# Reading the F136 Ridge: an Antibody on Phosphopantetheine Adenylyltransferase

Let's start with one side chain: a phenylalanine at the end of a helix, with two glycines right behind it. It is a greasy, aromatic landmark, and the residues just before it on the helix are mostly charged or greasy themselves. Any antibody that lands here has to deal with both characters at once.

The target is phosphopantetheine adenylyltransferase from Actinomycetes, an enzyme of coenzyme A biosynthesis. The binder is an antibody Fv, a heavy and a light variable domain. Everything that follows, structures and outcomes alike, was computed by a structural model; it is plausible, but nobody has measured it.

Target sequence: MSTVVCPGSFDPLTYGHVDIVRRAAQLFDNVIVCVAHNPNKQGLFTVAERLEILQEEFSDIPNVTSDSFAGLLVDYCTNVEACAVVKGIRSNQDYEYELPMAHVNKQLSGIDTIFLPTSPELSFISSSVVKEVVRFGGDASGLVPPIVLKKLLKRL

Starting antibody, heavy then light: VH: EVQLVESGGGLVQPGRSLRLSCTTSGFNFIGHVISWFRQAPGKGLEWVGFIFIKLAGGTAEYAAFVKGRFTISRDDSRSIAYLQMTSLKPEDTAVYYCSRIEFDDEIVEYWGQGTLVTVSS VL: DILMTQTPLSLSVTPGQPASISCKSSQSLDLSIVLPVLYWYLQKPGQSPQLLIYEVTNRSSGVPERFSGSGSGTDFTLKIRRVEAEDVGVYYCMQLIKGRITFGQGTKVEIK

A model of the two together, with the target as the first chain:
């Protein structure tokens, strides 16, 4: 039984993230979508709110579970016995940023990182794009799932 | 390196039209709102308008003084934003700037150098 | 649209002395949904405007600690603890509520 971890800040969750998680759920036996929490940084949503969003969005997929962690990703992955980390790649710039971390994680714990290219139509979507659109008063309904949009509108 | 370069300014007679371009590089243009500002000689900054990304509808918003005469558009394939100005008046004389603001962990903003539009007979 | 009123419009400061600029909005910027939408810009002579303070209090990257922002509701303040020669220029407050941007009139800061 293969278990993979899809880590991220998910602040907020976007359709780009959803695409990667759903595709990972088709490729592996179990997927843990895991909020990487930095206690020194205030996000748009609290960790509890991010977990609520993840739980609702992926409630229709029986092999997806949600969790959060602080500290090292490799320690979390070892603790949950994950065989790999899955990350979405939107661009060469994403790959250049992620590749050194993947090498370090492999050396520290033996865990491999699997990169999935985002679907072309979703490659322009990121949490920062969502925040920008929202701050200018724009319509984020094409960028984020309905549960995220509902929570964003309450904060706007 | 993030760059925005305005072009298309110059001397134009009242009542005529002029199209300004904001040529961008060094960032993913498709994912960013592009804003236009102006500054008349010896005057303060004034917002002209902005355009949303296509994924958010691709619509533009304008300041009240500009509505109806100016149109903002974007060409995502070329990473260029445009300001189409029509029915120009002497009071439209200004340096025109395009800008984007990066919303991530920190807020960082980028401005072009500006292009001068002079509306005079 | 929301009117932004700056005072003073001009300020002459002895180097090393503090400076304070007030910005008042015609309606409250404390929206229950939207985070603080008040920004401060500096335009140095011959340059494009640059962001100093975002969301009322946060210094933009590379902005010296001598700059600080404060305020809420309709009343906002930019302070420069010790003015330096490089701080000359025109300071603007700006609001961004649902993309409808308005600037204050500007405060010209000069060294005596």
């Amino acid at each position: 039984m293969s278990t993979v971890v899809c880590p991220g800040s998910f602040d907020p969750l976007t359709y780009g993230h959803v695409d990667i998680v759903r595709r990972a759920a088709q490729l592996f036996d179990n997927v843990i979508v895991c909020v990487a929490h930095n206690p020194n940084k205030q996000g748009l949503f609290t960790v509890a709110e991010r977990l609520e969003i993840l739980q609702e969005e992926f409630s229709d997929i029986p092999n997806v579970t949600s969790d959060s962690f602080a500290g090292l990703l490799v320690d979390y992955c070892t603790n949950v016995e994950a065989c790999a980390v899955v990350k979405g790649i939107r661009s060469n710039q994403d790959y250049e940023y992620e590749l050194p971390m993947a090498h370090v994680n492999k050396q520290l714990s033996g865990i491999d990182t699997i990169f999935l290219p985002t679907s072309p139509e979703l490659s322009f979507i990121s949490s920062s794009v969502v925040k920008e659109v929202v701050r200018f008063g724009g319509d984020a309904s094409g960028l984020v799932p309905p549960i995220v949009l509902k929570k964003l509108l309450k904060r706007l | 390196e993030v760059q925005l370069v305005e072009s298309g300014g110059g001397l134009v007679q009242p009542g005529r039209s002029l199209r300004l371009s904001c040529t961008t590089s060094g960032f993913n243009f498709i994912g960013h709102v592009i804003s236009w500002f102006r500054q008349a000689p010896g005057k303060g900054l004034e917002w002209v308008g902005f355009i949303f990304i296509k994924l958010a509808g691709g619509t533009a918003e304008y300041a009240a003084f500009v509505k109806g005469r100016f149109t903002i558009s974007r060409d995502d394939s070329r990473s260029i934003a445009y300001l189409q100005m029509t029915s120009l008046k002497p009071e439209d004389t200004a340096v025109y700037y395009c800008s984007r603001i990066e919303f991530d962990d920190e807020i960082v903003e980028y401005w072009g150098q500006g292009t001068l539009v002079t509306v005079s007979s | 649209d929301i009117l932004m009123t700056q005072t003073p419009l001009s300020l002459s400061v002895t180097p090393g002395q503090p400076a304070s600029i007030s910005c008042k909005s015609s309606q409250s910027l404390d929206l229950s949904i939207v985070l603080p939408v008040l920004y401060w810009y500096l335009q140095k002579p011959g340059q494009s405007p640059q962001l100093l303070i975002y969301e009322v209090t946060n210094r933009s990257s590379g902005v010296p600690e001598r700059f600080s922002g404060s305020g809420s509701g309709t009343d906002f303040t930019l302070k420069i603890r010790r003015v330096e020669a490089e701080d000359v220029g025109v300071y603007y407050c700006m609001q961004l509520i649902k993309g409808r941007i308005t600037f204050g009139q500007g405060t010209k800061v000069e060294i005596k």

Residues are counted straight along each chain, not by an antibody numbering scheme. The landmark is the target's F136, followed by G137 and G138. Upstream on the same helix sit S128, K131, E132, V133, V134 and R135. Each trial below was compared with the reference, meaning the best design so far, which at first was the starting antibody.

## The V133 and F136 face

Trial 1 was heavy A56L. The variant was scored against the reference, and its predicted binding was judged worse. A56 sits in CDR-H2, where the small alanine packed on the target's V133. The model could not place the leucine with confidence. Leucine is just as greasy but bulkier, so crowding is a reasonable inference. The reference stayed as it was.

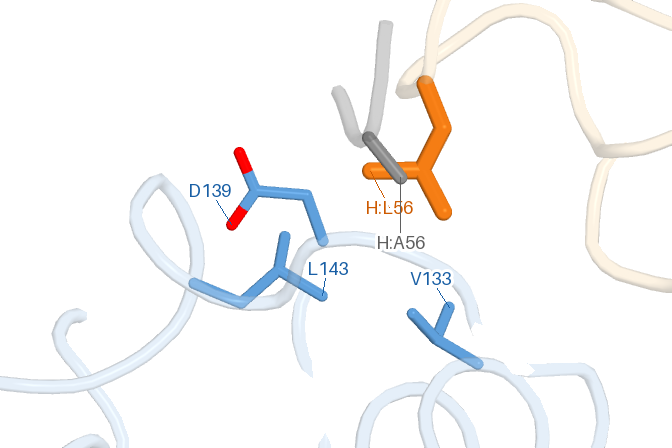
Heavy A56L, with the old side chain in gray, the new one in orange, and the target's V133, D139 and L143 in blue. Here and below, any dashes link polar atoms that lie close in one sampled model; the text goes by what most predictions agree on, which may be fewer bonds.

Trial 2 was light L96W. The model expected binding to fall, and by a large margin. L96 belongs to CDR-L3, and its side chain rested against the target's F136. Tryptophan might look like a natural partner for a phenylalanine, yet its predicted position was too uncertain to read any contact from. The likely problem is size: a much larger ring system had to go where a leucine had been. The reference did not change.

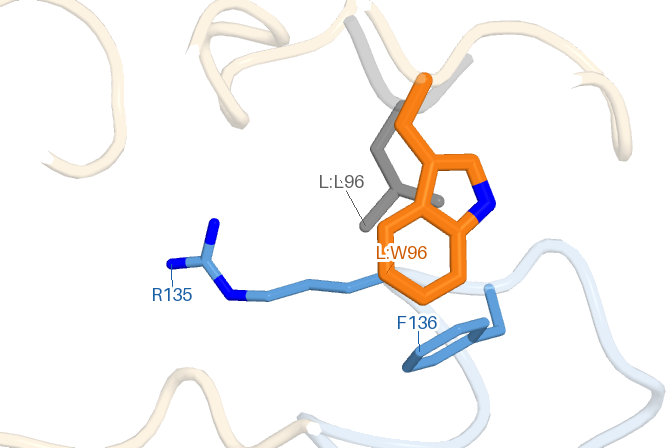
Light L96W laid onto the earlier design's pose, with the target's R135 and F136.

Trial 3 was light G99L. The variant's predicted grip on the target loosened badly. G99, also in CDR-L3, had no side chain to offer; it met F136 through a hydrogen bond between the two backbones. With leucine there, no reliable placement emerged. A side chain added where the backbones run this close probably gets in the way. The starting antibody was still the reference.

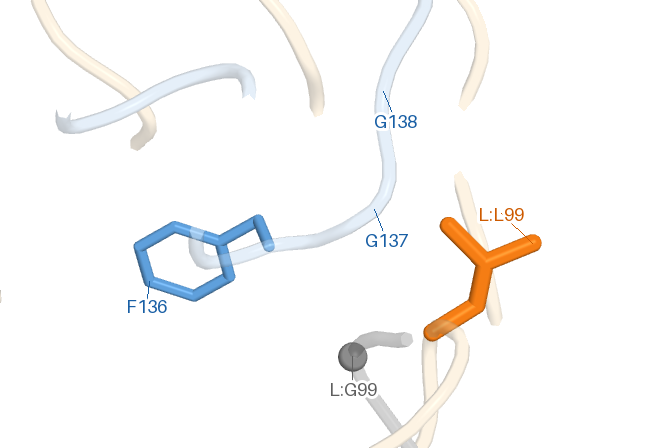
Light G99L beside the target's F136, G137 and G138.

## CDR-H3 over E132 and R135

Trial 4 was heavy F103G. Scored against the reference, it was judged the worse predicted binder. F103 is in CDR-H3, and its ring lay across the target's E132, R135 and F136. Glycine has no side chain to replace that contact, and the model was unsure where the residue would sit. Loss of greasy surface is the simplest inference. The mutation was not kept.

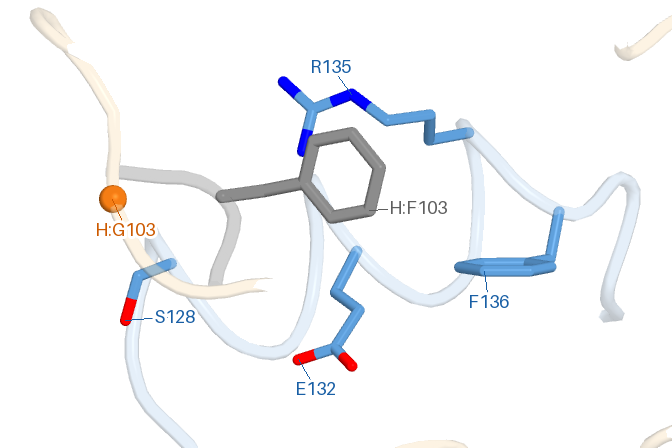
Heavy F103G with the target's S128, E132, R135 and F136.

Trial 5 was heavy F103Y. The model expected binding to fall, this time far below the reference. The same packing on E132, R135 and F136 was at stake, and tyrosine's placement was again unclear. Tyrosine keeps the ring and adds a hydroxyl group, so the extra bulk and polarity may have been poorly tolerated. Phenylalanine stayed at 103.

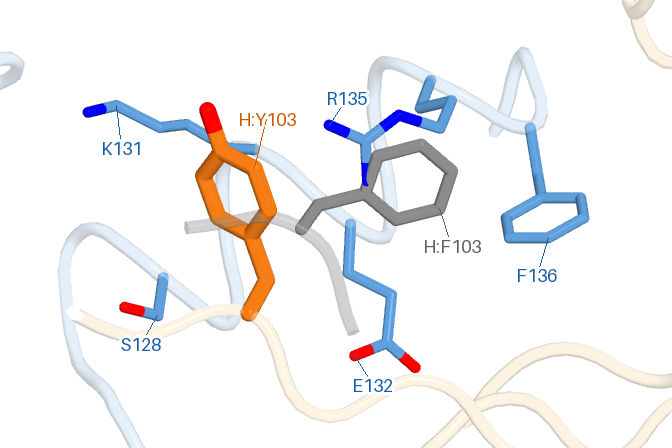
Heavy F103Y with the target's S128, K131, E132, R135 and F136.

Trial 6 was heavy F103V. The variant's predicted grip on the target tightened. Valine gave up the ring's contacts with R135 and F136, but it packed on K131 and E132, and its backbone formed a hydrogen bond to S128. Nearby in the loop, heavy I101 now packed on E132 and heavy I107 on R135. A plausible reading is that a smaller greasy residue let the loop settle closer. That fits its neighbors in this series: glycine offered no greasy surface, and tyrosine was larger and more polar. F103V was carried forward and became the new reference.

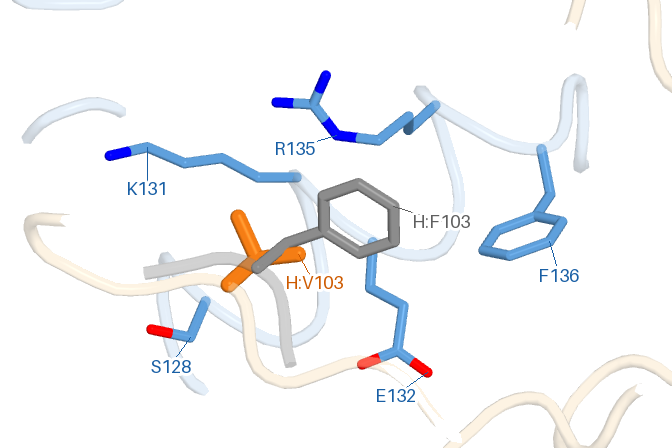
Heavy F103V with the target's S128, K131, E132, R135 and F136.

Trial 7 returned to heavy A56L, now with V103 in place. Scored against this new reference, its predicted binding was judged far worse. Once more, alanine's packing on the target's V133 gave way to a leucine without a dependable position. The changed CDR-H3 had not made the larger side chain welcome, and the crowding inference still fits. Alanine stayed.

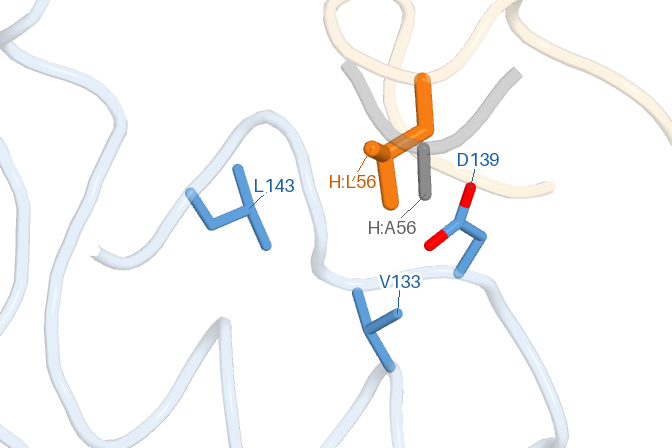
Heavy A56L in the V103 background, with the target's V133, D139 and L143.

## The light chain at R135 and L44

Trial 8 was light E55L. The model expected binding to fall a long way. E55, in CDR-L2, made a salt bridge with the target's R135. Leucine still packed on that arginine, but could not answer its positive charge, and that loss is the likeliest reason for the drop. CDR-H3 shifted too: heavy D104 gained a hydrogen bond and packing at S128, while V103 lost its backbone bond there and I101 and I107 lost their packing. The reference kept its glutamate.

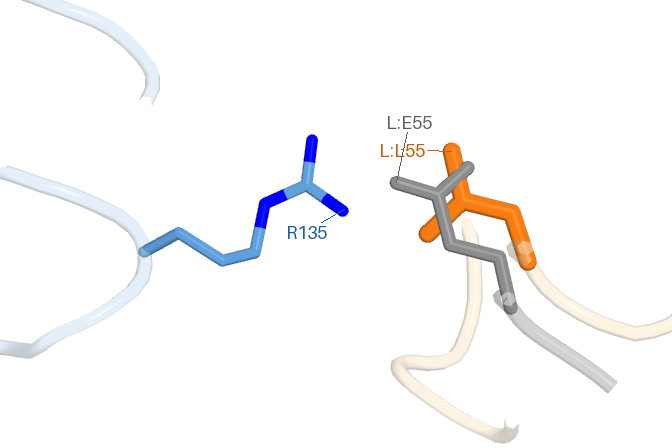
Light E55L at the target's R135.

Trial 9 was light L35F. The variant's predicted grip on the target tightened. In the reference, L35 of CDR-L1 packed only on the target's L44. Phenylalanine kept that contact and also reached K131, V134 and R135. The larger aromatic face probably covers more of this mixed patch, where greasy residues sit beside the long side chains of a lysine and an arginine. L35F joined F103V in the reference.

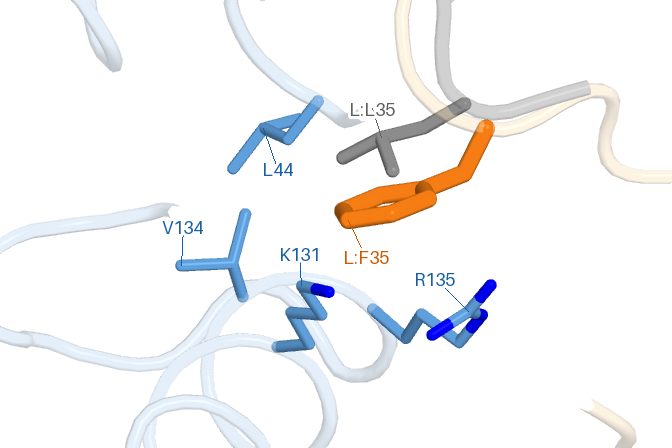
Light L35F with the target's L44, K131, V134 and R135.

## Back across F136, R135 and E132

Trial 10 was heavy F52G. Scored against the reference, its predicted binding was judged far worse. F52, in CDR-H2, packed on F136 and the two glycines after it, G137 and G138. Glycine removed the whole aromatic side chain, and the model had no firm position for what remained. Lost greasy contact is the natural inference. Phenylalanine stayed.

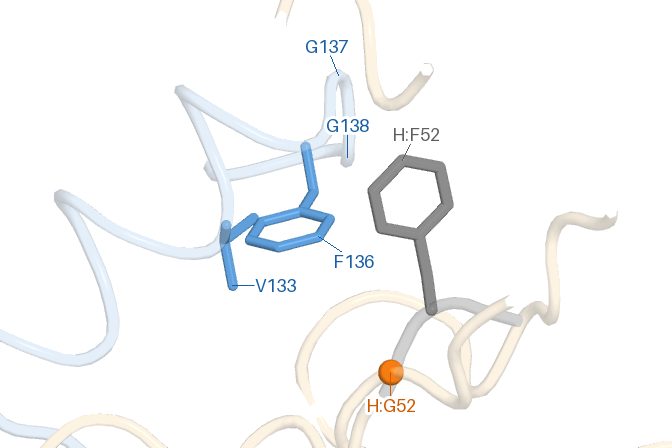
Heavy F52G with the target's V133, F136, G137 and G138.

Trial 11 was heavy I107Q. The model expected binding to fall sharply. I107, near the end of CDR-H3, had packed on the target's R135; glutamine made only marginal contact with S128 and E132. The loop around it rearranged. V103 moved its backbone hydrogen bond from S128 to R135, I101 lost its packing on E132, and heavy E106 gained a salt bridge with K41 and a hydrogen bond to S128. So new polar contacts did appear, but they seem not to have repaid the lost greasy packing. Isoleucine was retained.

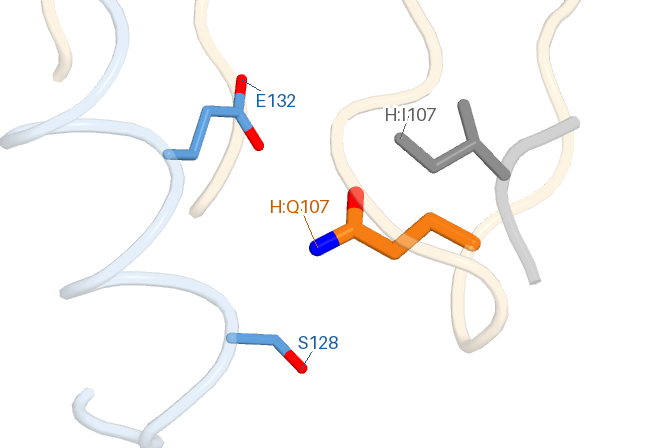
Heavy I107Q, with the old binder laid onto the new pose, beside the target's S128 and E132.

Trial 12 was heavy H32S. The variant's predicted grip on the target loosened. H32, in CDR-H1, had both hydrogen-bonded to and packed on the target's E132. Serine left little more than a brush with that residue. Heavy N28 picked up a side-chain hydrogen bond to the backbone of F124, evidently not enough to compensate. Serine is polar too, so its shorter reach is the likelier culprit. Histidine stayed in the reference.

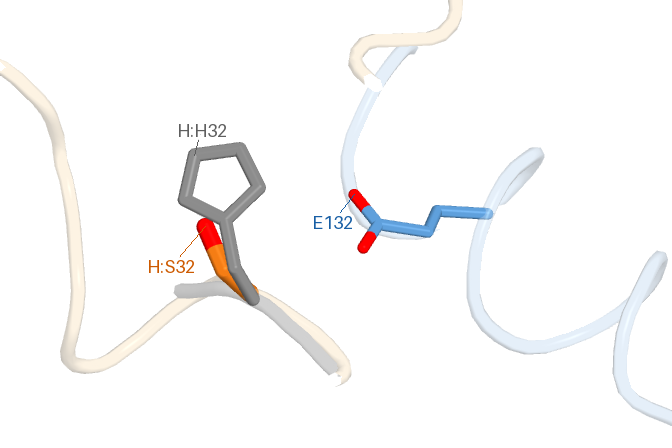
Heavy H32S at the target's E132.

Trial 13 was heavy F50Y. Scored against the reference, its predicted binding was judged worse. This one should make us pause. F50, in CDR-H2, packed on F136; tyrosine kept that packing and added a side-chain hydrogen bond to F136's backbone. On contacts alone it looks like a gain, so the contacts do not explain the result. The reference kept phenylalanine.

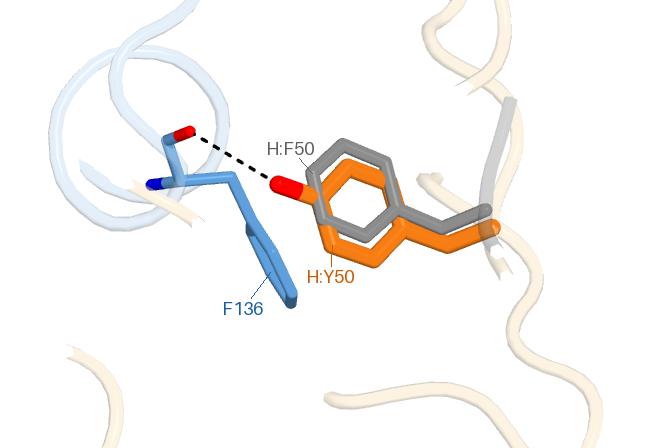
Heavy F50Y at the target's F136.

## The far end of the target chain, and the CDR-H3 base

Trial 14 was light I33V. The model expected binding to rise. I33, in CDR-L1, had only grazed the target's R155. Valine, slightly smaller, touched R155 and L156 just as lightly, while its neighbor, light S32, now packed on L156. Perhaps the trimmer side chain let this stretch of loop sit a little better, though such small contact changes are thin evidence. I33V was carried forward with F103V and L35F.

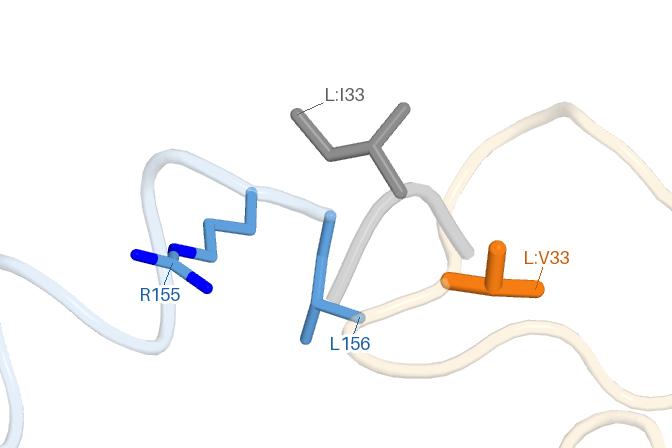
Light I33V, with the old binder laid onto the new pose, beside the target's R155 and L156.

Trial 15 was heavy E102H. The variant's predicted grip on the target loosened dramatically. Neither the glutamate nor the histidine at this CDR-H3 position held a steady contact with the target, so the cause is not direct. What changed was around it. Heavy D104 gained a salt bridge with K131 and light L96 packed on R135, but V103 lost its backbone bond to S128 and I107 its packing on R135. The mutation may have disturbed the loop's shape; the contacts cannot settle it. The reference kept E102.

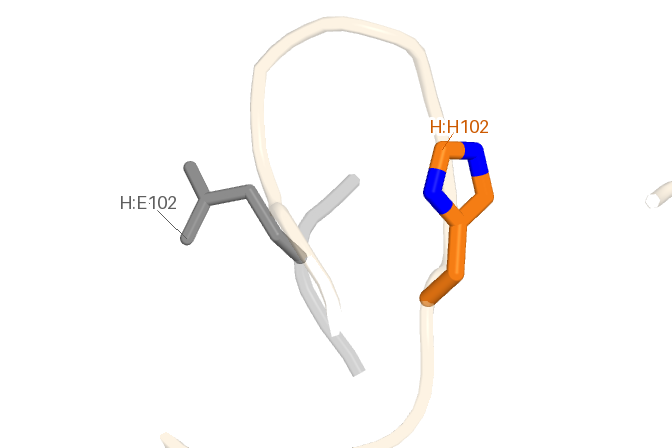
Heavy E102H, where no target residue is close enough to be drawn.

## The design that emerged

The overall best is the starting antibody with heavy F103V and light I33V/L35F. It was predicted to bind far better than the start, through an interface the model placed with confidence.

Final antibody, heavy then light: VH: EVQLVESGGGLVQPGRSLRLSCTTSGFNFIGHVISWFRQAPGKGLEWVGFIFIKLAGGTAEYAAFVKGRFTISRDDSRSIAYLQMTSLKPEDTAVYYCSRIEVDDEIVEYWGQGTLVTVSS VL: DILMTQTPLSLSVTPGQPASISCKSSQSLDLSVVFPVLYWYLQKPGQSPQLLIYEVTNRSSGVPERFSGSGSGTDFTLKIRRVEAEDVGVYYCMQLIKGRITFGQGTKVEIK

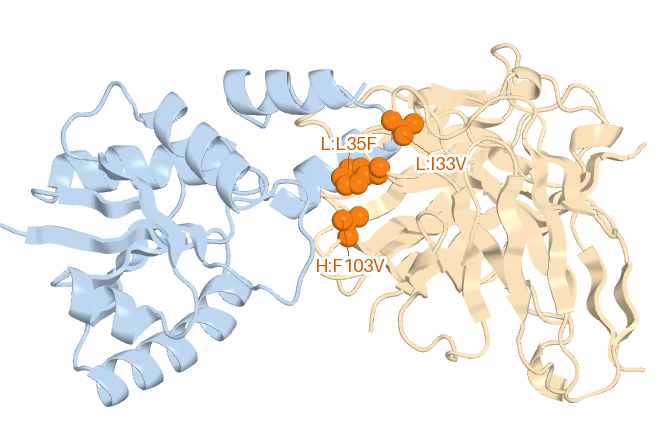
The whole final complex, with the target in pale blue, the binder in pale orange, and the side chains that differ from the start as orange spheres.

## What this target wants from a binder

Around F136, the predictions favor greasy contact of the right size. Heavy F50 and F52 are best left as phenylalanines, even though the case against tyrosine at 50 has no clear contact behind it. Light L96 should not grow into tryptophan, and light G99 should stay free of a bulky side chain. Beside V133, heavy A56 wants to remain small; leucine failed there in both backgrounds.

Along E132 and R135, charge and grease work together. The predictions favor a histidine at heavy 32 to reach E132, and an acidic residue at light 55 to pair with R135. In CDR-H3, they favor a compact greasy residue at 103, with valine ahead of phenylalanine, glycine and tyrosine, and isoleucine rather than glutamine at 107. Heavy E102 is worth keeping, for reasons that remain unclear.

On the light side, a broad aromatic at 35 suits the patch formed by L44, K131, V134 and R135, and valine at 33 is modestly supported near R155 and L156.

What to avoid is extra bulk where the fit is already close, lost greasy surface over F136 and R135, and the assumption that a new hydrogen bond or salt bridge must help. In these predictions, several variants gained one and still came out behind.